# Minibinder mutations at a loop-rich site on phosphoribosylglycinamide formyltransferase

Charged and polar side chains interact well with water, so a binder must compensate for any water it displaces from them. This site on phosphoribosylglycinamide formyltransferase from Vagococcus carniphilus presents many such groups, mostly on loops, alongside a few nonpolar ones.

Target sequence: MRFAVFASGNGSNFEAILKAVKRNEISAELVCLFSDKSTSYAVQRAKDNGVPYFILEKESKQTKEEYETKLVYLMKKEKVDCVVLAGYMRILGKTFLTAYPNRVINIHPSLLPNFPGKYGIKDAFDRGVKKTGITIHQVDDGIDTGPIIFQKEIETKDFKTLEELEEKIHELEHKYYPIVIEEFVRELMTE

Starting 88-residue minibinder: MTKAEIEAEMERIAEEARDLLRNATGADQSAVDELMELVELAVHGKMDIDGQDERLAELRKKYPEDDALIDRVHKLGDEWYAVMVQLF

A model of the two together, with the target as the first chain:
Amino acid sequence: MRFAVFASGNGSNFEAILKAVKRNEISAELVCLFSDKSTSYAVQRAKDNGVPYFILEKESKQTKEEYETKLVYLMKKEKVDCVVLAGYMRILGKTFLTAYPNRVINIHPSLLPNFPGKYGIKDAFDRGVKKTGITIHQVDDGIDTGPIIFQKEIETKDFKTLEELEEKIHELEHKYYPIVIEEFVRELMTE
Amino acid sequence: MTKAEIEAEMERIAEEARDLLRNATGADQSAVDELMELVELAVHGKMDIDGQDERLAELRKKYPEDDALIDRVHKLGDEWYAVMVQLF
């Protein structure tokens, strides 16, 4: 079982996943980091740790289908069996998801279906909800609507600032995403 | 960059795009208006990068004589995206 991590920005979840792989906590092979931006810090993390990485920036006149066709070709050439989204800011479309059906998972910093979108932590904090958390789910043709694999709940009463809540949420992501990835890849191996 | 510096750079790029469009001479005013709408939707978090790419593709078809202006807006959008993703 061979997997790739997709990231557009910081890549802190990619680093957590890589550490789990190095500790033999994930039984699949992390074959590469993929980014849509050469300036992504996730790319620097891959470089610093000797992990193969690939960059495919979308060109101004390239269609989403053309872009994803190249991405599918790259992932198939690297013999990637499944994809882990970890701060990947583009929405995967039909071309990619048809090539990797039930082979893509994502992590979101809220208790989906509550607070979808990139501001899930801030929206939960501003609403003053008593509980928030993280959701890990399969990706299908809907935005944030794929089957939920895992949720972890926390109470918010102990966090007085957005920054404190963000820090706790990231801690949960780094702890649980590697665990859920291991469960996911093991389940795929039994298919 | 700090969060404040990232947000300041995002605002600087957004204002550059607005200035470009306010000063676009010889361009179709309808193209300018639709590009300004795109910029405002993007900076207010109402359109993601894929939606922006799709909208720009539509505008290139609709306004083929304004391709150079659309390219400049596209480049600024890419710069904005590259900065924005650092928040995540």

All structures and outcomes here are computed, not measured. Each step mutates the baseline, meaning the best binder so far.

## 1. D71E/Y81D

D71E/Y81D, placed in the starting design, seems favorable to predicted binding. On binder helix 4, Asp71 only grazes target Lys61, whereas the longer Glu71 hydrogen-bonds to target Ser60. Y81D gives up hydrogen bonds to target Ser8 and Asp36 and packing around target Met89, so the contacts do not fully explain the gain. Both mutations enter the baseline.

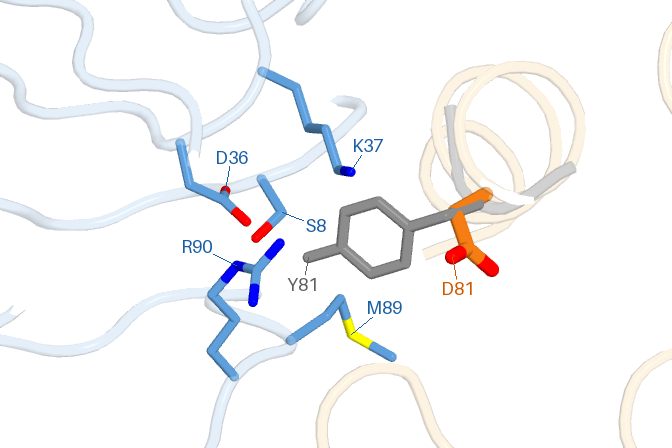
Y81D near target Ser8, Asp36, Lys37 and Met89, with the old side chain gray, the new one orange and target residues blue. These views use one predicted model apiece and draw its polar contacts as dashes; the description keeps to bonds found in a majority of the models.

## 2. I49E/D67Q

With I49E/D67Q, predicted binding deteriorates sharply versus the baseline. On binder helix 3, Glu49 trades packing against target Arg90 for salt bridges to target Lys37 and Arg90, but approaches the like-charged target Asp36. D67Q removes a salt bridge to target Lys61. The new charge pairs apparently cannot offset these costs.

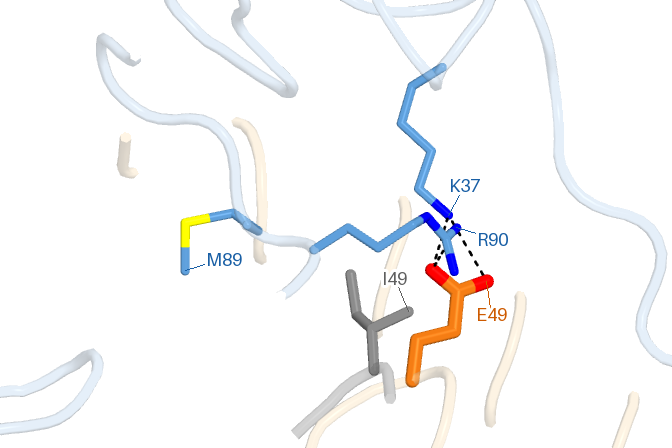
I49E beside target Lys37, Met89 and Arg90.

## 3. D50P/F88M

When D50P/F88M is introduced, the modelled complex is far weaker, and the binder cannot be placed reliably. In the baseline, binder Asp50 pairs with target Lys64 and hydrogen-bonds to the target Ile91 backbone, while binder Phe88 rests against target Met89, Lys118 and Tyr119. Proline removes the carboxylate and may distort helix 3, and methionine lacks the aromatic face.

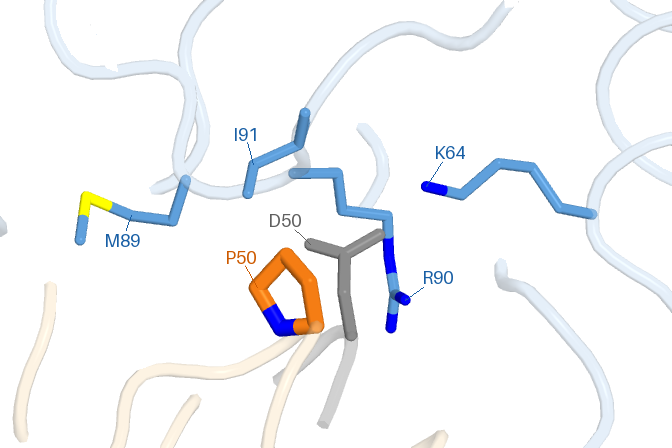
D50P with target Lys64, Met89, Arg90 and Ile91.

## 4. I49M/R60E

According to the prediction, I49M/R60E likely diminishes binding. Binder Met49 keeps contact with target Arg90 and adds target Met89. R60E removes a like-charge approach to target Lys61 but also the packing against it. Binder Asp50 loses its hold on target Ile91, which may outweigh any local benefit.

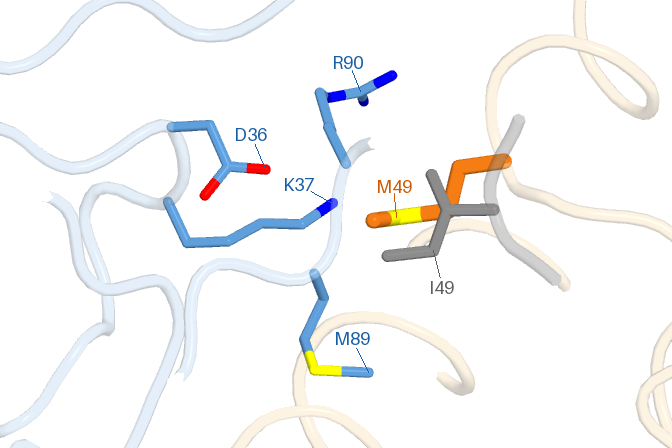
I49M near target Asp36, Lys37, Met89 and Arg90.

## 5. H74Y/A82H

The predicted effect of H74Y/A82H is improved target engagement. On helix 4, binder Tyr74 retains packing against target Ser60 and adds a hydrogen bond to the target Lys58 backbone. Binder His82 lies against target Lys37 and Thr39, which alanine scarcely reaches, and hydrogen-bonds to target Glu57. Either larger side chain may help by spanning a gap, and both join the baseline.

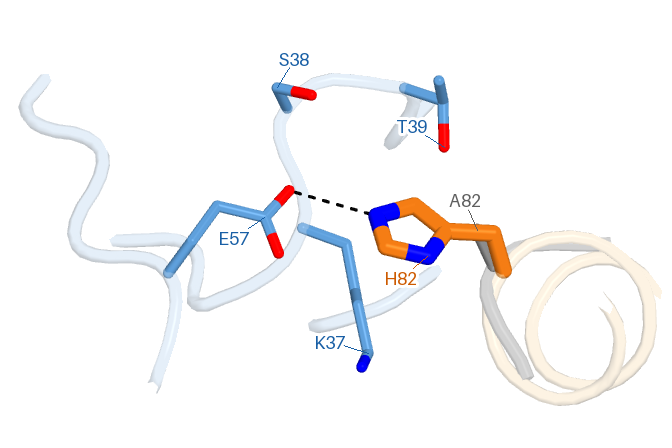
A82H among target Lys37, Ser38, Thr39 and Glu57.

## 6. Y74H/V85A

In the new baseline, Y74H/V85A appears strongly unfavorable to computed binding. Binder His74 lacks the hydrogen bond to target Lys58. Further along helix 4, binder Val85 covers target Ser8, Gly9 and Met89, whereas alanine reaches only Ser8. Both losses plausibly contribute.

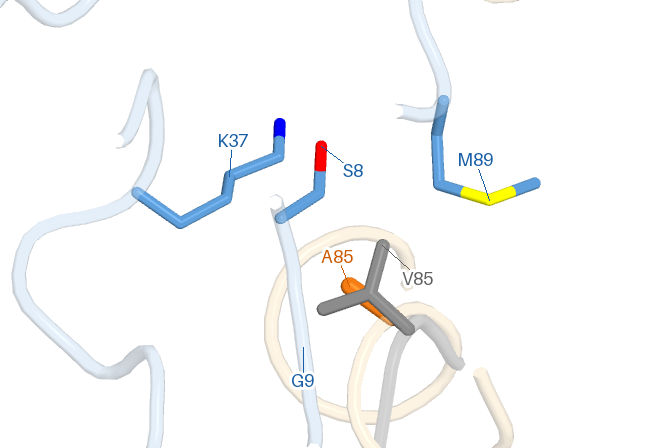
V85A beside target Ser8, Gly9, Lys37 and Met89.

## 7. H82A/M84E

With H82A/M84E, predicted binding falls far below the baseline. Binder Ala82 forfeits the hydrogen bond to target Glu57 and most contact with target Lys37 and Thr39. On helix 4, M84E replaces packing against target Lys118 with a salt bridge and adds a hydrogen bond to target Tyr119. These polar gains may not repay the lost packing.

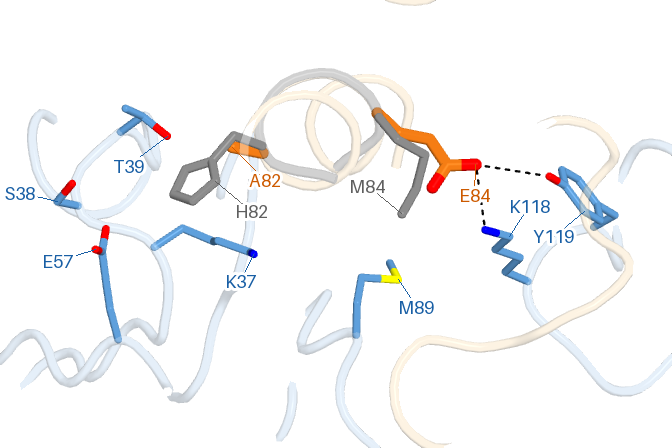
H82A/M84E with target Lys37, Thr39, Glu57, Lys118 and Tyr119.

## 8. D67E/Y74F

When D67E/Y74F is introduced, the modelled complex is about as tight as before. Binder Glu67 preserves the salt bridge to target Lys61. Binder Phe74 stays against target Ser60 without the hydrogen bond to target Lys58, suggesting that tyrosine's ring matters more than its hydroxyl. The baseline is retained.

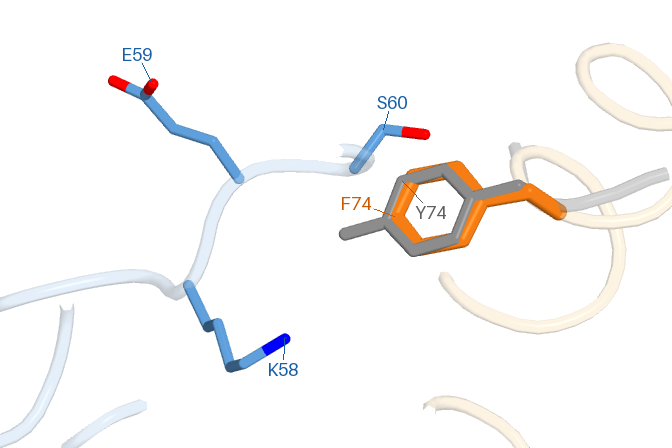
Y74F alongside target Lys58, Glu59 and Ser60.

## 9. Y74H/M84E

By the model's account, Y74H/M84E likely weakens binding greatly. Binder His74 still meets target Ser60 but loses the backbone hydrogen bond, while binder Glu84 engages target Lys118 and Tyr119. Since phenylalanine also lacks that bond, histidine's smaller, more polar ring or the new charge at 84 is a likelier cause.

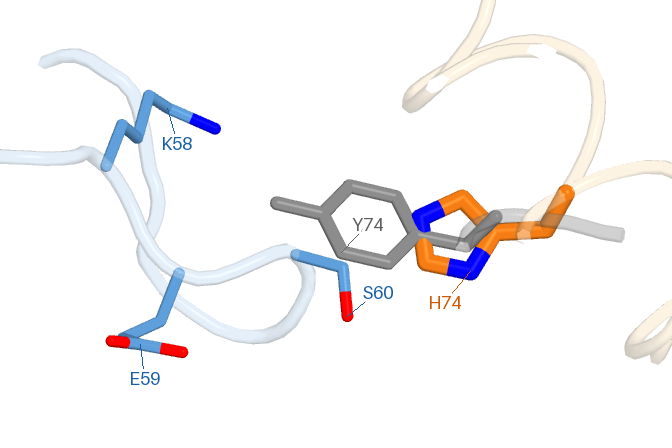
Y74H alongside target Lys58, Glu59 and Ser60.

## 10. M84E/V85A

The computed effect of M84E/V85A is reduced target engagement. Binder Glu84 again pairs with target Lys118, while V85A removes packing against target Gly9 and Met89. Every Glu84 variant fares worse, possibly because a carboxylate is costly to dehydrate, but the mutation never appears alone.

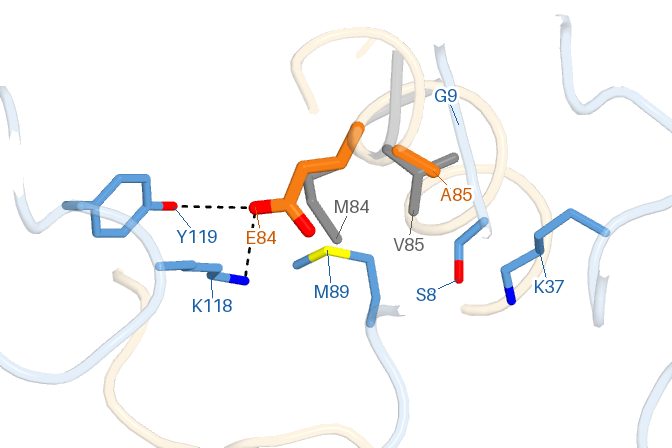
M84E/V85A near target Ser8, Gly9, Met89, Lys118 and Tyr119.

## 11. D53E/D81I

D53E/D81I seems inconsequential for predicted binding. On helix 3, binder Glu53 keeps the salt bridges to target Lys58 and Arg90, so charge probably matters more than length. Binder residue 81 only brushes target Lys37, whether aspartate or isoleucine. Neither mutation is carried forward.

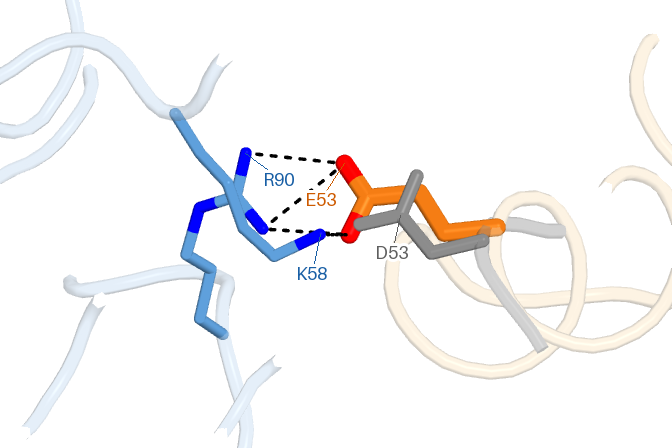
D53E with target Lys58 and Arg90.

## 12. D53G/E71D

With D53G/E71D, expected binding deteriorates steeply versus the baseline. Binder Gly53 cannot bridge to target Lys58 and Arg90 and may also loosen its helix. The shorter binder Asp71 loses the hydrogen bond to target Ser60. Both interface helices thus shed polar contacts, a likely source of the decline.

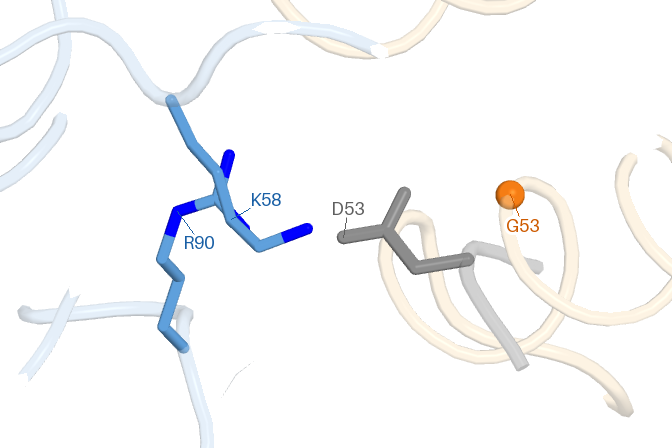
D53G with target Lys58 and Arg90.

## 13. I49D/F88M

When I49D/F88M is introduced, the predicted complex is much weaker. Binder Asp49 makes only glancing contact with target Arg90, where isoleucine packs. Binder Met88 retains target Met89 but loses target Lys118 and Tyr119. Reduced nonpolar contact at either position could be responsible.

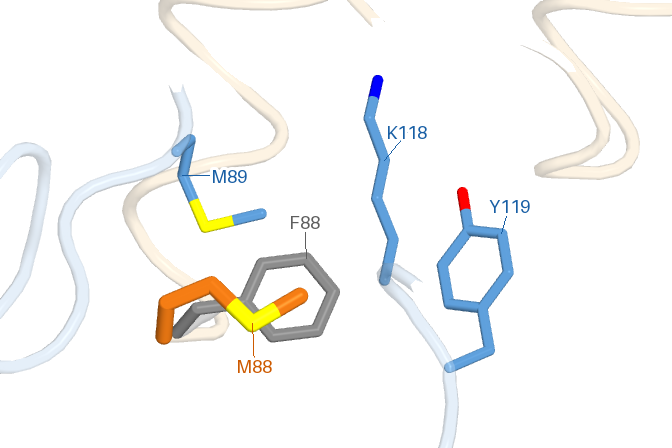
F88M beside target Met89, Lys118 and Tyr119.

## 14. D50S/D53R

The model indicates that D50S/D53R likely diminishes binding severely, and it yields no dependable bound arrangement. The mutations remove the carboxylates that pair with target Lys64, Lys58 and Arg90. Binder Arg53 would also bring positive charge to this basic patch, presumably adding repulsion.

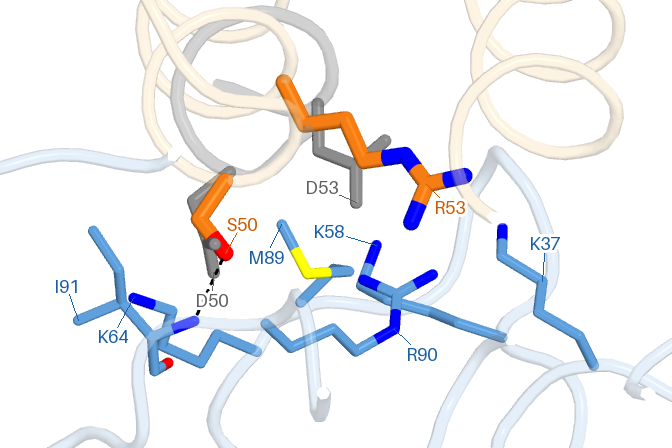
D50S/D53R with target Lys58, Lys64, Arg90 and Ile91.

## 15. D81I/F88G

The predicted effect of D81I/F88G is weaker engagement than the baseline. Binder Ile81 now packs against target Lys37. Binder Gly88 gains a backbone hydrogen bond to target Asn10, but the ring's contacts with target Met89, Lys118 and Tyr119 disappear. Because D81I is tolerated in step 11, F88G is the likelier cause.

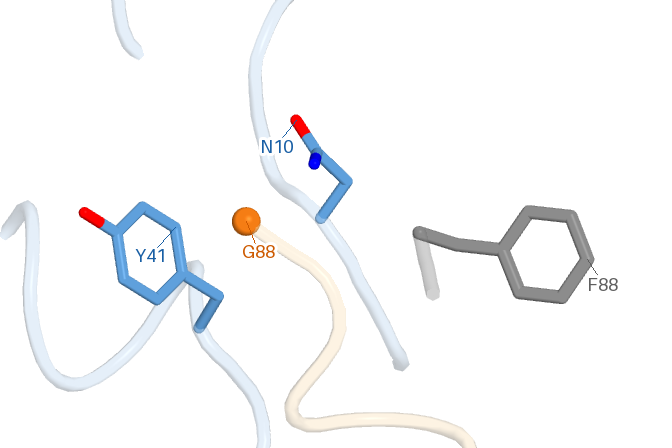
F88G near target Asn10 and Tyr41, with the old binder superimposed on the new pose.

## The best design and what the target favors

The best design is the baseline from step 5, carrying D71E/H74Y/Y81D/A82H. Its predicted binding is far better than that of the start, and its interface is modelled with confidence.

Final sequence: MTKAEIEAEMERIAEEARDLLRNATGADQSAVDELMELVELAVHGKMDIDGQDERLAELRKKYPEDDALIERVYKLGDEWDHVMVQLF

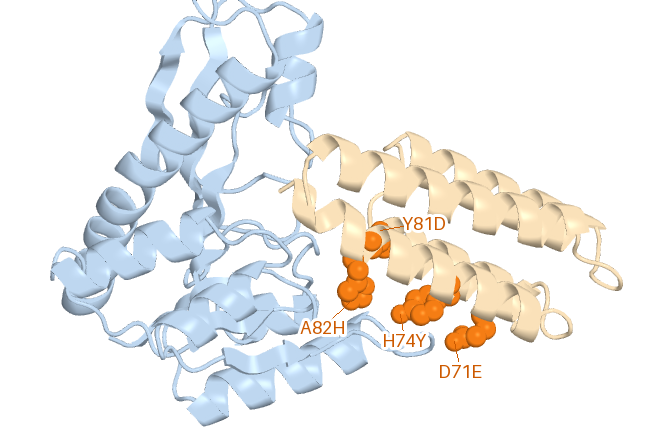
The final complex, with the target pale blue, the binder pale orange and side chains that differ from the start as orange spheres.

Because the mutations come in pairs, preferences at single positions are inferences. On binder helix 3, the predictions favor acids facing target Lys58, Lys64 and Arg90: aspartate at 50 and either aspartate or glutamate at 53, beside a nonpolar isoleucine at 49. On helix 4, they favor an acid at 67, glutamate at 71 and tyrosine or phenylalanine at 74, all along the target loop from Lys58 to Lys61. Toward the binder's end, they favor His82 for combined packing and hydrogen bonding, and Met84, Val85 and Phe88 for nonpolar contact around target Met89 and Lys118. Binder position 81 accepts aspartate or isoleucine.

The predictions disfavor removing the acids at binder positions 50 and 53, placing acids at 49 or 84, using histidine at 74, and shrinking 82, 85 or 88. In these models, a new salt bridge is no reliable substitute for existing packing.